The target was a PqqD family protein from Acidobacteriota.

Target sequence: MANDKAHLRTVANEDGAAILDTQQGTISTLNTTGGYVWQALEQGESEEAIVASLVEETGAPREVVAHDVSDFLASLKEHKLLSR

Starting nanobody, numbered sequentially along the chain: QVQLVESGGGLVQAGGSLRLACIASGRTFSIATMAWFRQAPGKEREFVAAIRWKNGRTYYGESVKGRFTISRDNAKNTVYLQMNRLKPEDTAVYFCAADTIELGFIGLPSDYQFWGQGTQVTVSS

Backbone model:
Amino acid sequence: MANDKAHLRTVANEDGAAILDTQQGTISTLNTTGGYVWQALEQGESEEAIVASLVEETGAPREVVAHDVSDFLASLKEHKLLSR
Amino acid sequence: QVQLVESGGGLVQAGGSLRLACIASGRTFSIATMAWFRQAPGKEREFVAAIRWKNGRTYYGESVKGRFTISRDNAKNTVYLQMNRLKPEDTAVYFCAADTIELGFIGLPSDYQFWGQGTQVTVSS
Repeated sequence: MANDKAHLRTVANEDGAAILDTQQGTISTLNTTGGYVWQALEQGESEEAIVASLVEETGAPREVVAHDVSDFLASLKEHKLLSR
Repeated sequence: QVQLVESGGGLVQAGGSLRLACIASGRTFSIATMAWFRQAPGKEREFVAAIRWKNGRTYYGESVKGRFTISRDNAKNTVYLQMNRLKPEDTAVYFCAADTIELGFIGLPSDYQFWGQGTQVTVSS
């Protein structure tokens, strides 16, 4: 799921991310894993690929990771950081 | 800037119940999510439960779903974990954790900035 909103400005590193929404004038901050997933979404990676990468990187149970990714994506949509 | 203190741990027989509390102090207005993790000897920290501060939405690890309940008391800056039908497999040190970033992951220990010292729960068979 790619993020193609030109009004968003991202500053990101391995410790997280901050996203400026220039239309709403708001700043959203993302924790470490949230920032990682946001950057993967900006690069066009699929939800399934992101889950797989996180399982590999963290060793966490796939069920936990998959649920957390799904919930995180829903949160991004609620904050208008992802299109439908 | 946030301090977390757990209480309520102890020894209990299998099938029994315990209620853990985590009291937050300091810059508590910055808390977005509070969670419980547990760590058994020789194992990694395992996600137990979390609650989003703003909307009260709760999340549970699969191994505790239906048996444990996380709740909060906003007036006391306190989060509780009600643990019912305890099993020997629930034996662990239970840690309270807080994340001050509203958008993010809930189930990974690396995404929480503040941690309590832990409280021991021992479930005997």

Every structure and outcome here was predicted by computation, and none was measured in a laboratory.

Round 1 made the binder edit Trp53Arg, in CDR2. Relative to the running best, it did essentially nothing to predicted binding. Neither side chain held a steady contact with the target, which probably explains the indifference. The edit was not kept.

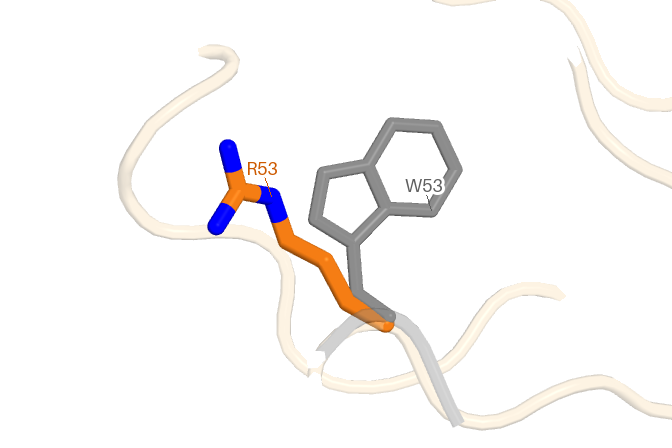
Trp53Arg, with no target residue near enough to draw; close-ups show the old side chain in gray, the new in orange and target residues in blue. Here and below, any dashes link polar atoms that lie close in one sampled model; the text counts only contacts that most of the models share.

Round 2 set Arg52Ser with Leu103Asn against the running best, and the predicted advantage went to the running best. Arg52 had formed a salt bridge with target Asp71, while Leu103, in CDR3, had rested against target Leu30 and His79. The variant could not be placed reliably. Losing either the charge or the hydrophobic surface could have been responsible.

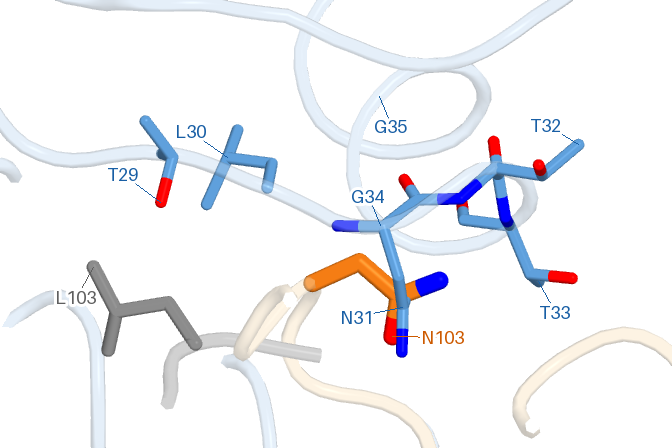
Leu103Asn, overlaid on the earlier pose, beside target Thr29 through Gly35.

In round 3, with Gly104Asp and Asp111Glu introduced, the modelled complex was weaker, and its pose uncertain. Gly104 had only grazed target Asn31 and Phe72, whereas Asp111 had hydrogen-bonded to target Thr33 and the backbone of Thr32 and Thr33. A longer acid may have overshot those partners, or the new charge at 104 may have fitted poorly.

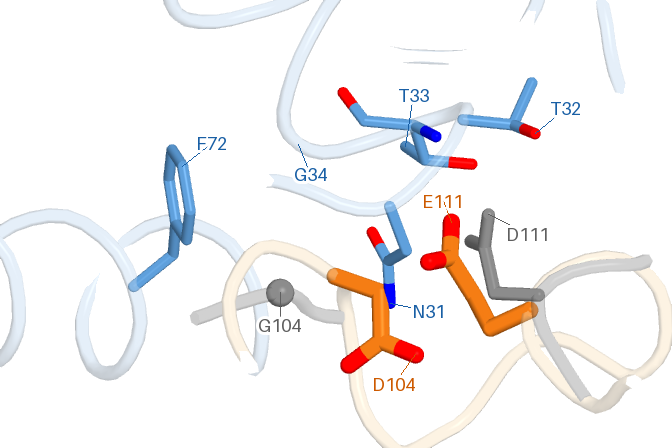
Gly104Asp and Asp111Glu, overlaid on the earlier pose, with target Asn31 through Gly34 and Phe72.

Introducing Leu108Tyr in round 4 greatly raised predicted affinity. Leucine had touched only target Thr33. Tyrosine kept that contact, reached target Thr58 and hydrogen-bonded to target Asp68, suggesting a benefit from its longer reach and hydroxyl. Binder Ser110 also engaged target Thr32, although some contacts were lost, including the salt bridge from binder Arg52. This variant became the running best.

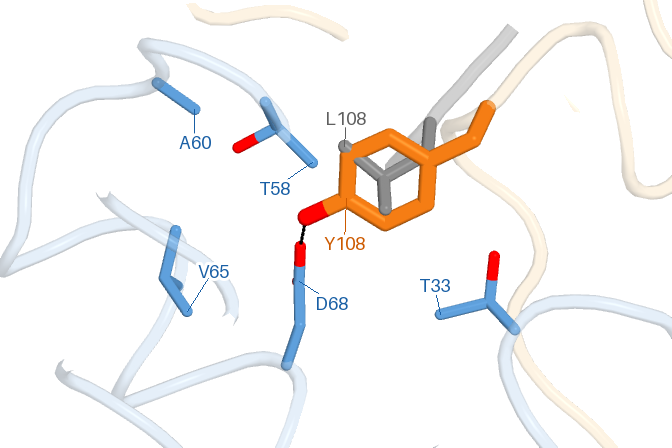
Leu108Tyr among target Thr33, Thr58, Ala60, Val65 and Asp68.

Round 5 tried Asp111Thr alone, which sharply reduced predicted binding relative to the running best. No dependable pose remained. Aspartate had hydrogen-bonded to both the side chain and backbone of target Thr33, at the start of a helix. Exposed backbone NH groups at such sites suit a carboxylate, which a threonine hydroxyl probably could not replace.

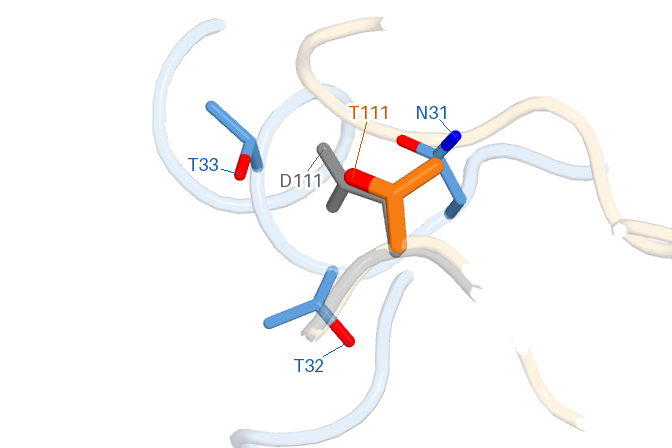
Asp111Thr, overlaid on the earlier pose, near target Asn31, Thr32 and Thr33.

Round 6 compared Phe105Thr plus Asp111His with the running best, which held a large predicted advantage. Phe105 had nestled among target Thr33, Gly34, Val37, Leu54, Asp68, Val69 and Phe72, a largely hydrophobic pocket too roomy for threonine to fill. The carboxylate at 111 was also gone, so the failure to find a convincing pose could not be assigned to either edit.

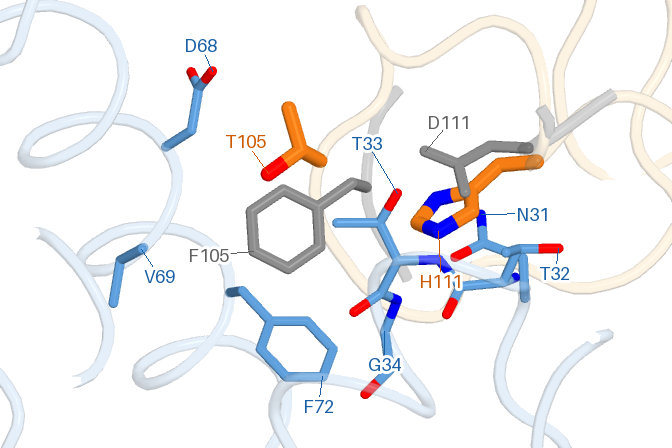
Phe105Thr and Asp111His, overlaid on the earlier pose, with target Asn31 through Gly34, Asp68, Val69 and Phe72.

When round 7 introduced Phe105Tyr and Tyr108Arg, the predicted complex was much weaker. The pose shifted, and Tyr105 lost touch with target Gly34, Val37 and Phe72, perhaps because the pocket accommodated a hydroxyl poorly. Arg108 gained a salt bridge with target Glu57 and a hydrogen bond to Thr33, but gave up the bond to Asp68. The new polar contacts evidently did not offset the losses.

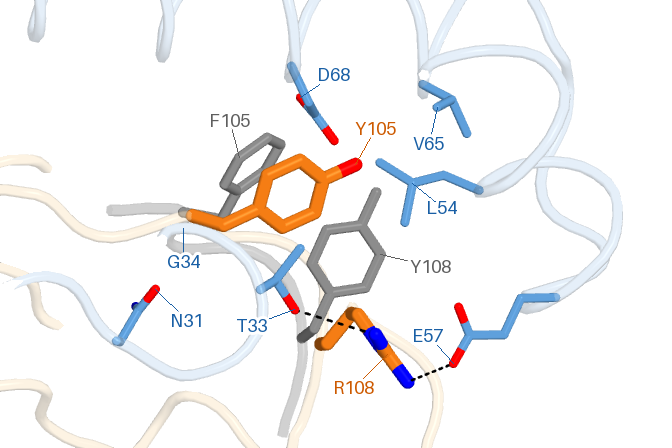
Phe105Tyr and Tyr108Arg with target Asn31, Thr33, Gly34, Leu54, Glu57, Val65 and Asp68.

Introducing Thr100Ser and Glu102Ile in round 8 lowered predicted affinity substantially. Position 100 had no steady target contact in either form. Glu102 had hydrogen-bonded to target His79, which isoleucine merely brushed. Binder Tyr108 and Ser110 also lost packing against target Thr33 and Thr32, respectively, so the disturbance may have spread along the loop.

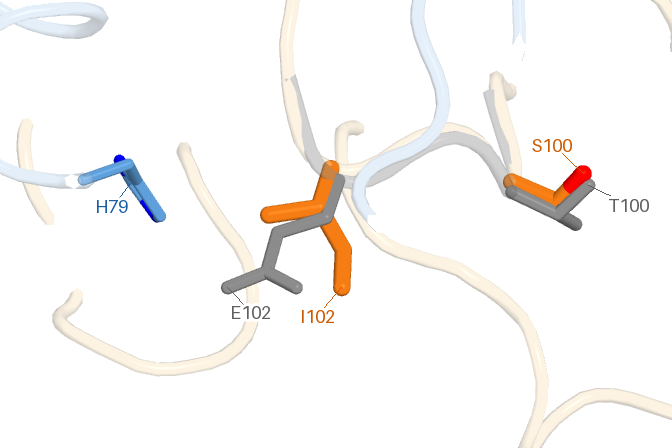
Thr100Ser and Glu102Ile, with target His79.

Round 9 combined Ile101Ala and Gly107Tyr, which greatly improved predicted binding over the running best. Alanine still touched target Leu30 and Asn31 but no longer Thr29, where neighboring binder Glu102 now made backbone hydrogen bonds. Tyr107 lay against target Asp68, whereas glycine had made no steady contact. The smaller residue may have let the loop approach the target strand while the larger added surface, though neither was tested alone. Both were carried forward.

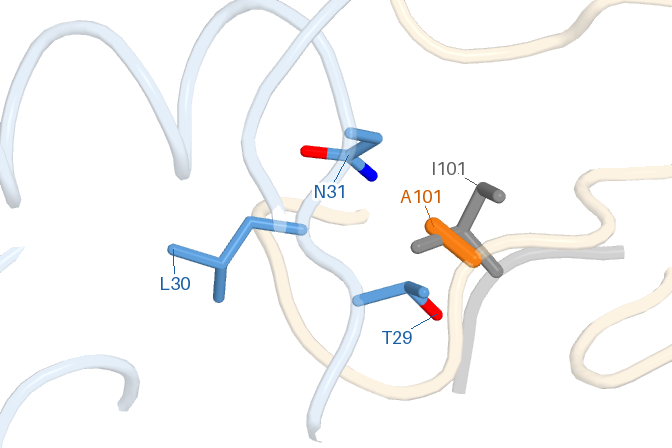
Ile101Ala beside target Thr29, Leu30 and Asn31.

Round 10, Thr100Arg versus the running best, ended in a predicted tie. Both residues only skimmed target Thr29, so the added length and charge apparently found no partner. Threonine stayed.

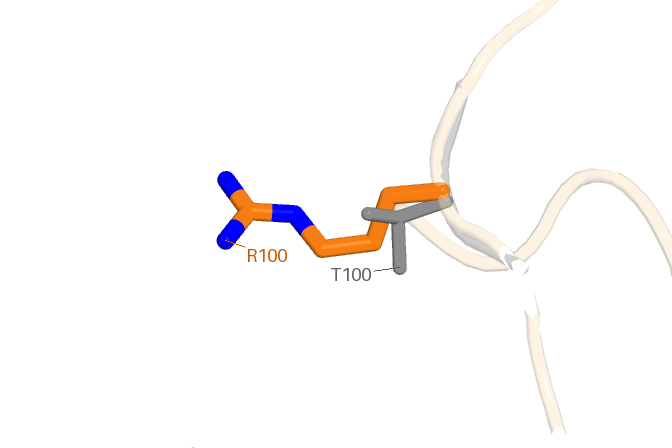
Thr100Arg, with no target residue near enough to draw.

With Leu103Arg and Asp111Thr introduced in round 11, the modelled complex was far weaker and had no trustworthy pose. Leu103 had lain against target Leu30, Ser75 and His79, with its backbone bonded to Thr29 and Asn31. Arginine may have suited that site poorly, but Asp111Thr had been damaging alone and could have explained the whole loss.

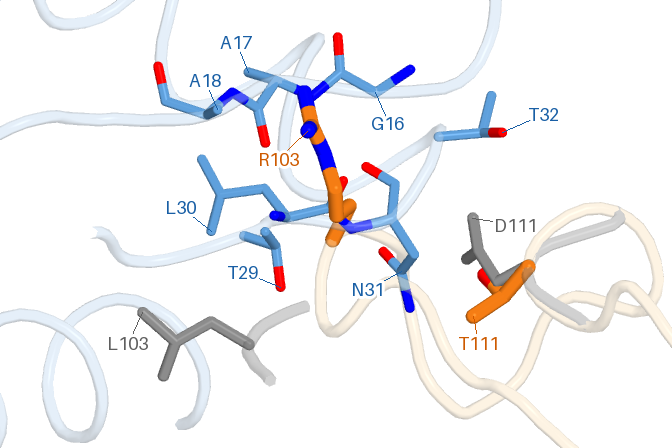
Leu103Arg and Asp111Thr, overlaid on the earlier pose, with target Gly16 through Ala18 and Thr29 through Thr32.

Introducing Asp99Arg and Phe105Ser in round 12 cut predicted affinity steeply, leaving the binder's placement unresolved. Asp99 had hydrogen-bonded to target Asn31, and Phe105 had filled the hydrophobic pocket. Reversing the charge of the first or shrinking the second could each have undermined the interface.

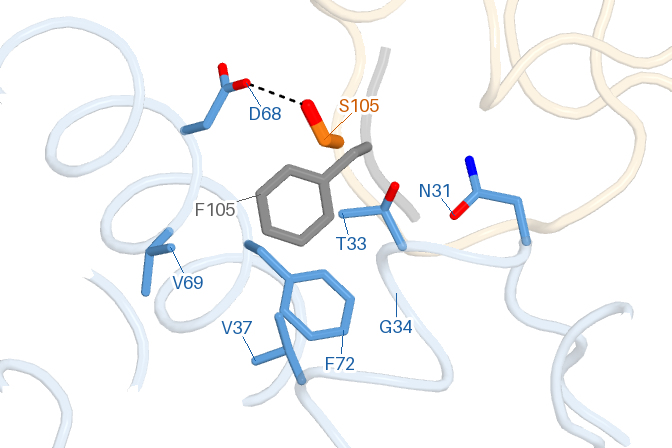
Phe105Ser with target Asn31, Thr33, Gly34, Val37, Asp68, Val69 and Phe72.

Round 13 paired Glu102Met with Leu103Ile and left predicted binding essentially unchanged from the running best. Met102 touched target Ser28. Ile103 kept target Leu30 and His79 while trading Ser75 for Phe72 and Leu76. Both preserved the backbone pairing with the target, which, along with a hydrophobic residue at 103, seemed to matter more than the exact side chains. Neither edit was kept.

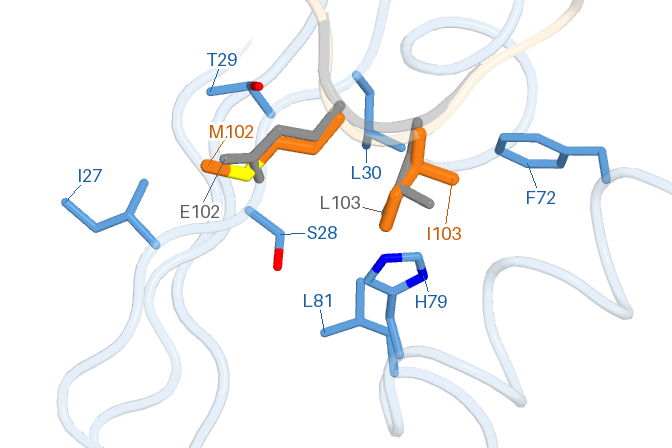
Glu102Met and Leu103Ile with target Ile27 through Leu30, Phe72, His79 and Leu81.

In round 14, Asp111Pro versus the running best gave the running best a wide predicted advantage. No reliable pose emerged. Proline had no side-chain group to replace the hydrogen bonds to target Thr32 and Thr33 and would also constrain the loop, consistent with a need for aspartate here.

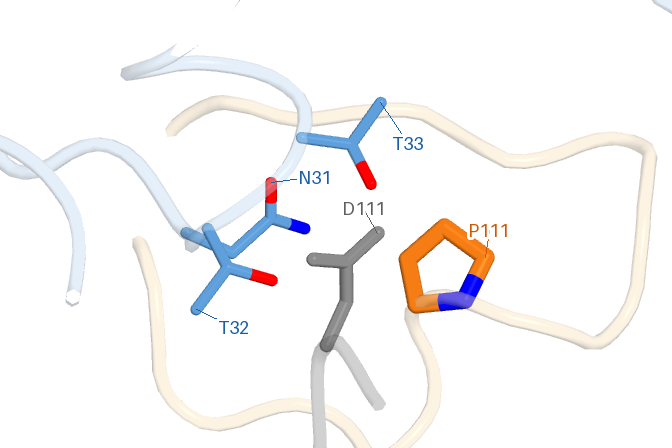
Asp111Pro near target Asn31, Thr32 and Thr33.

When Ala101Thr was introduced in round 15, the predicted complex was much weaker. Threonine retained target Leu30 and Asn31, added contact with Thr29 and hydrogen-bonded to the Asn31 backbone, while binder Tyr108 lost its bond to target Asp68. These contacts did not readily explain so large a drop. A branched side chain, like the original isoleucine, may have crowded the loop.

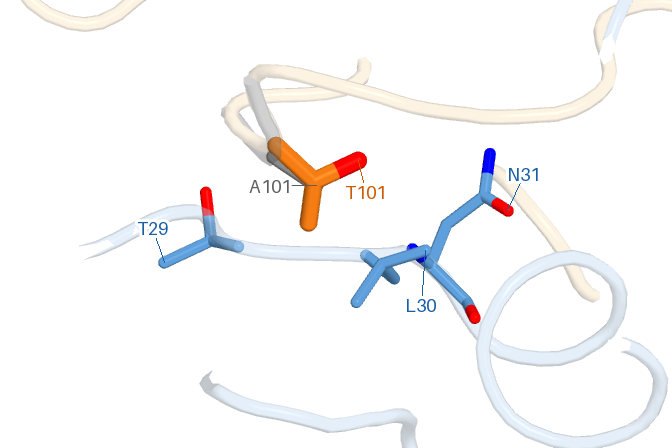
Ala101Thr beside target Thr29, Leu30 and Asn31.

Introducing Trp53Arg and Tyr108Leu in round 16 raised predicted affinity. Position 53 still had no steady target contact. Leu108 kept target Thr58 but gave up Thr33 and Asp68. Meanwhile binder Tyr107 reached target Thr58, and binder Arg57 gained a hydrogen bond to target His67 and a salt bridge with Asp71. With tyrosine now at 107, a smaller neighbor may have allowed a better fit, although an indirect effect of Arg53 remained possible. Both edits entered the running best.

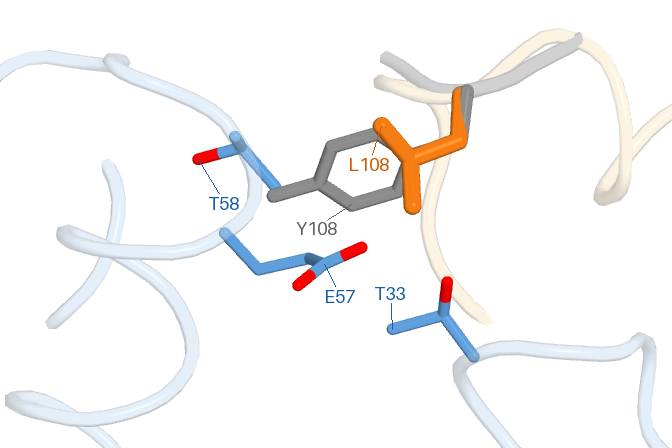
Tyr108Leu, with the old binder overlaid on the new pose, near target Thr33, Glu57 and Thr58.

Round 17 made Arg57Gln and Phe105Tyr, which markedly reduced predicted binding relative to the running best. Arg57 had engaged target His67 and formed salt bridges with Asp68 and Asp71, whereas neutral glutamine held no steady contact. Tyr105 lost target Gly34 and Val37, as in round 7, and also Leu54. Binder Leu103 lost its backbone bond to target Asn31. Either edit could have contributed.

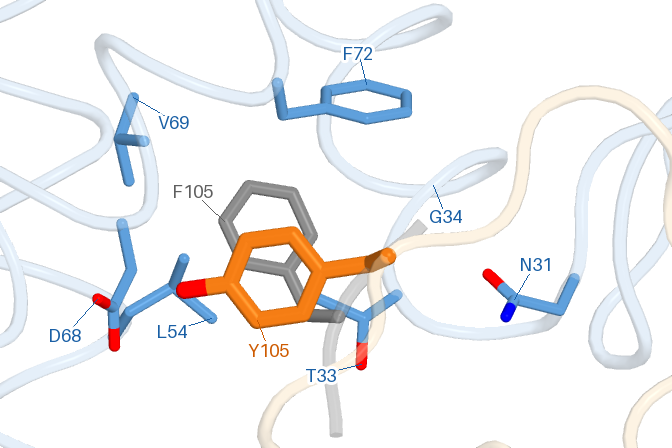
Phe105Tyr with target Asn31, Thr33, Gly34, Leu54, Asp68, Val69 and Phe72.

Round 18 set Arg57Lys with Tyr107Phe against the running best, and the predicted advantage stayed with the running best. Lysine kept the salt bridge to target Asp71 but lost His67 and Asp68. Phe107 moved from target Thr58 and Ala60 to Val64, His67 and Asp68, bonding to Asp68 only through its backbone. The broad guanidinium group, the tyrosine hydroxyl or both may have been missed.

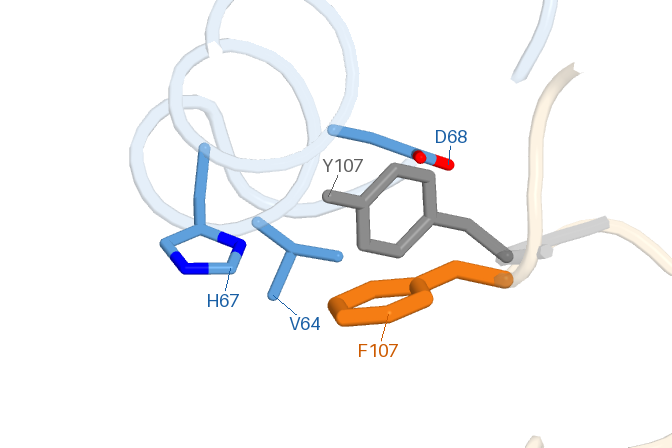
Tyr107Phe, with the old binder overlaid on the new pose, near target Val64, His67 and Asp68.

The best design overall came from round 16 and carried Trp53Arg, Ile101Ala and Gly107Tyr, with position 108 back at leucine. It had a confidently modelled interface and was predicted to bind far better than the starting nanobody.

Final sequence: QVQLVESGGGLVQAGGSLRLACIASGRTFSIATMAWFRQAPGKEREFVAAIRRKNGRTYYGESVKGRFTISRDNAKNTVYLQMNRLKPEDTAVYFCAADTAELGFIYLPSDYQFWGQGTQVTVSS

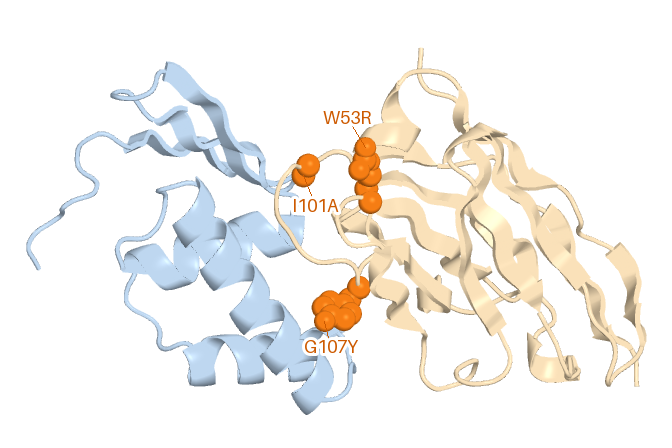
The final complex, with the target in pale blue, the binder in pale orange and side chains that differ from the start as orange spheres.

The predictions favored a binder whose CDR3 carried most of the interface. They favored phenylalanine at 105, in the pocket lined by target Val37, Leu54, Val69 and Phe72, and aspartate at 111, against the helix start at target Thr32 and Thr33. Between target Thr29 and Asn31, the preferred arrangement was backbone pairing through binder 102 and 103, with small alanine at 101, leucine or isoleucine at 103, and Asp99 bonded to target Asn31. Target Asp68 and Asp71 were best met by binder Arg57, with Tyr59 and Tyr107 also bonding to Asp68. Tyrosine helped at 108 while 107 was glycine, but the best design paired Tyr107 with Leu108. Positions 53 and 100 offered little direct contact.

The predictions argued most directly against replacing Asp111 or putting threonine at 101. Smaller or hydroxyl-bearing residues at 105, polar residues at 103 and replacements for Arg57 also fared poorly, though always alongside another edit.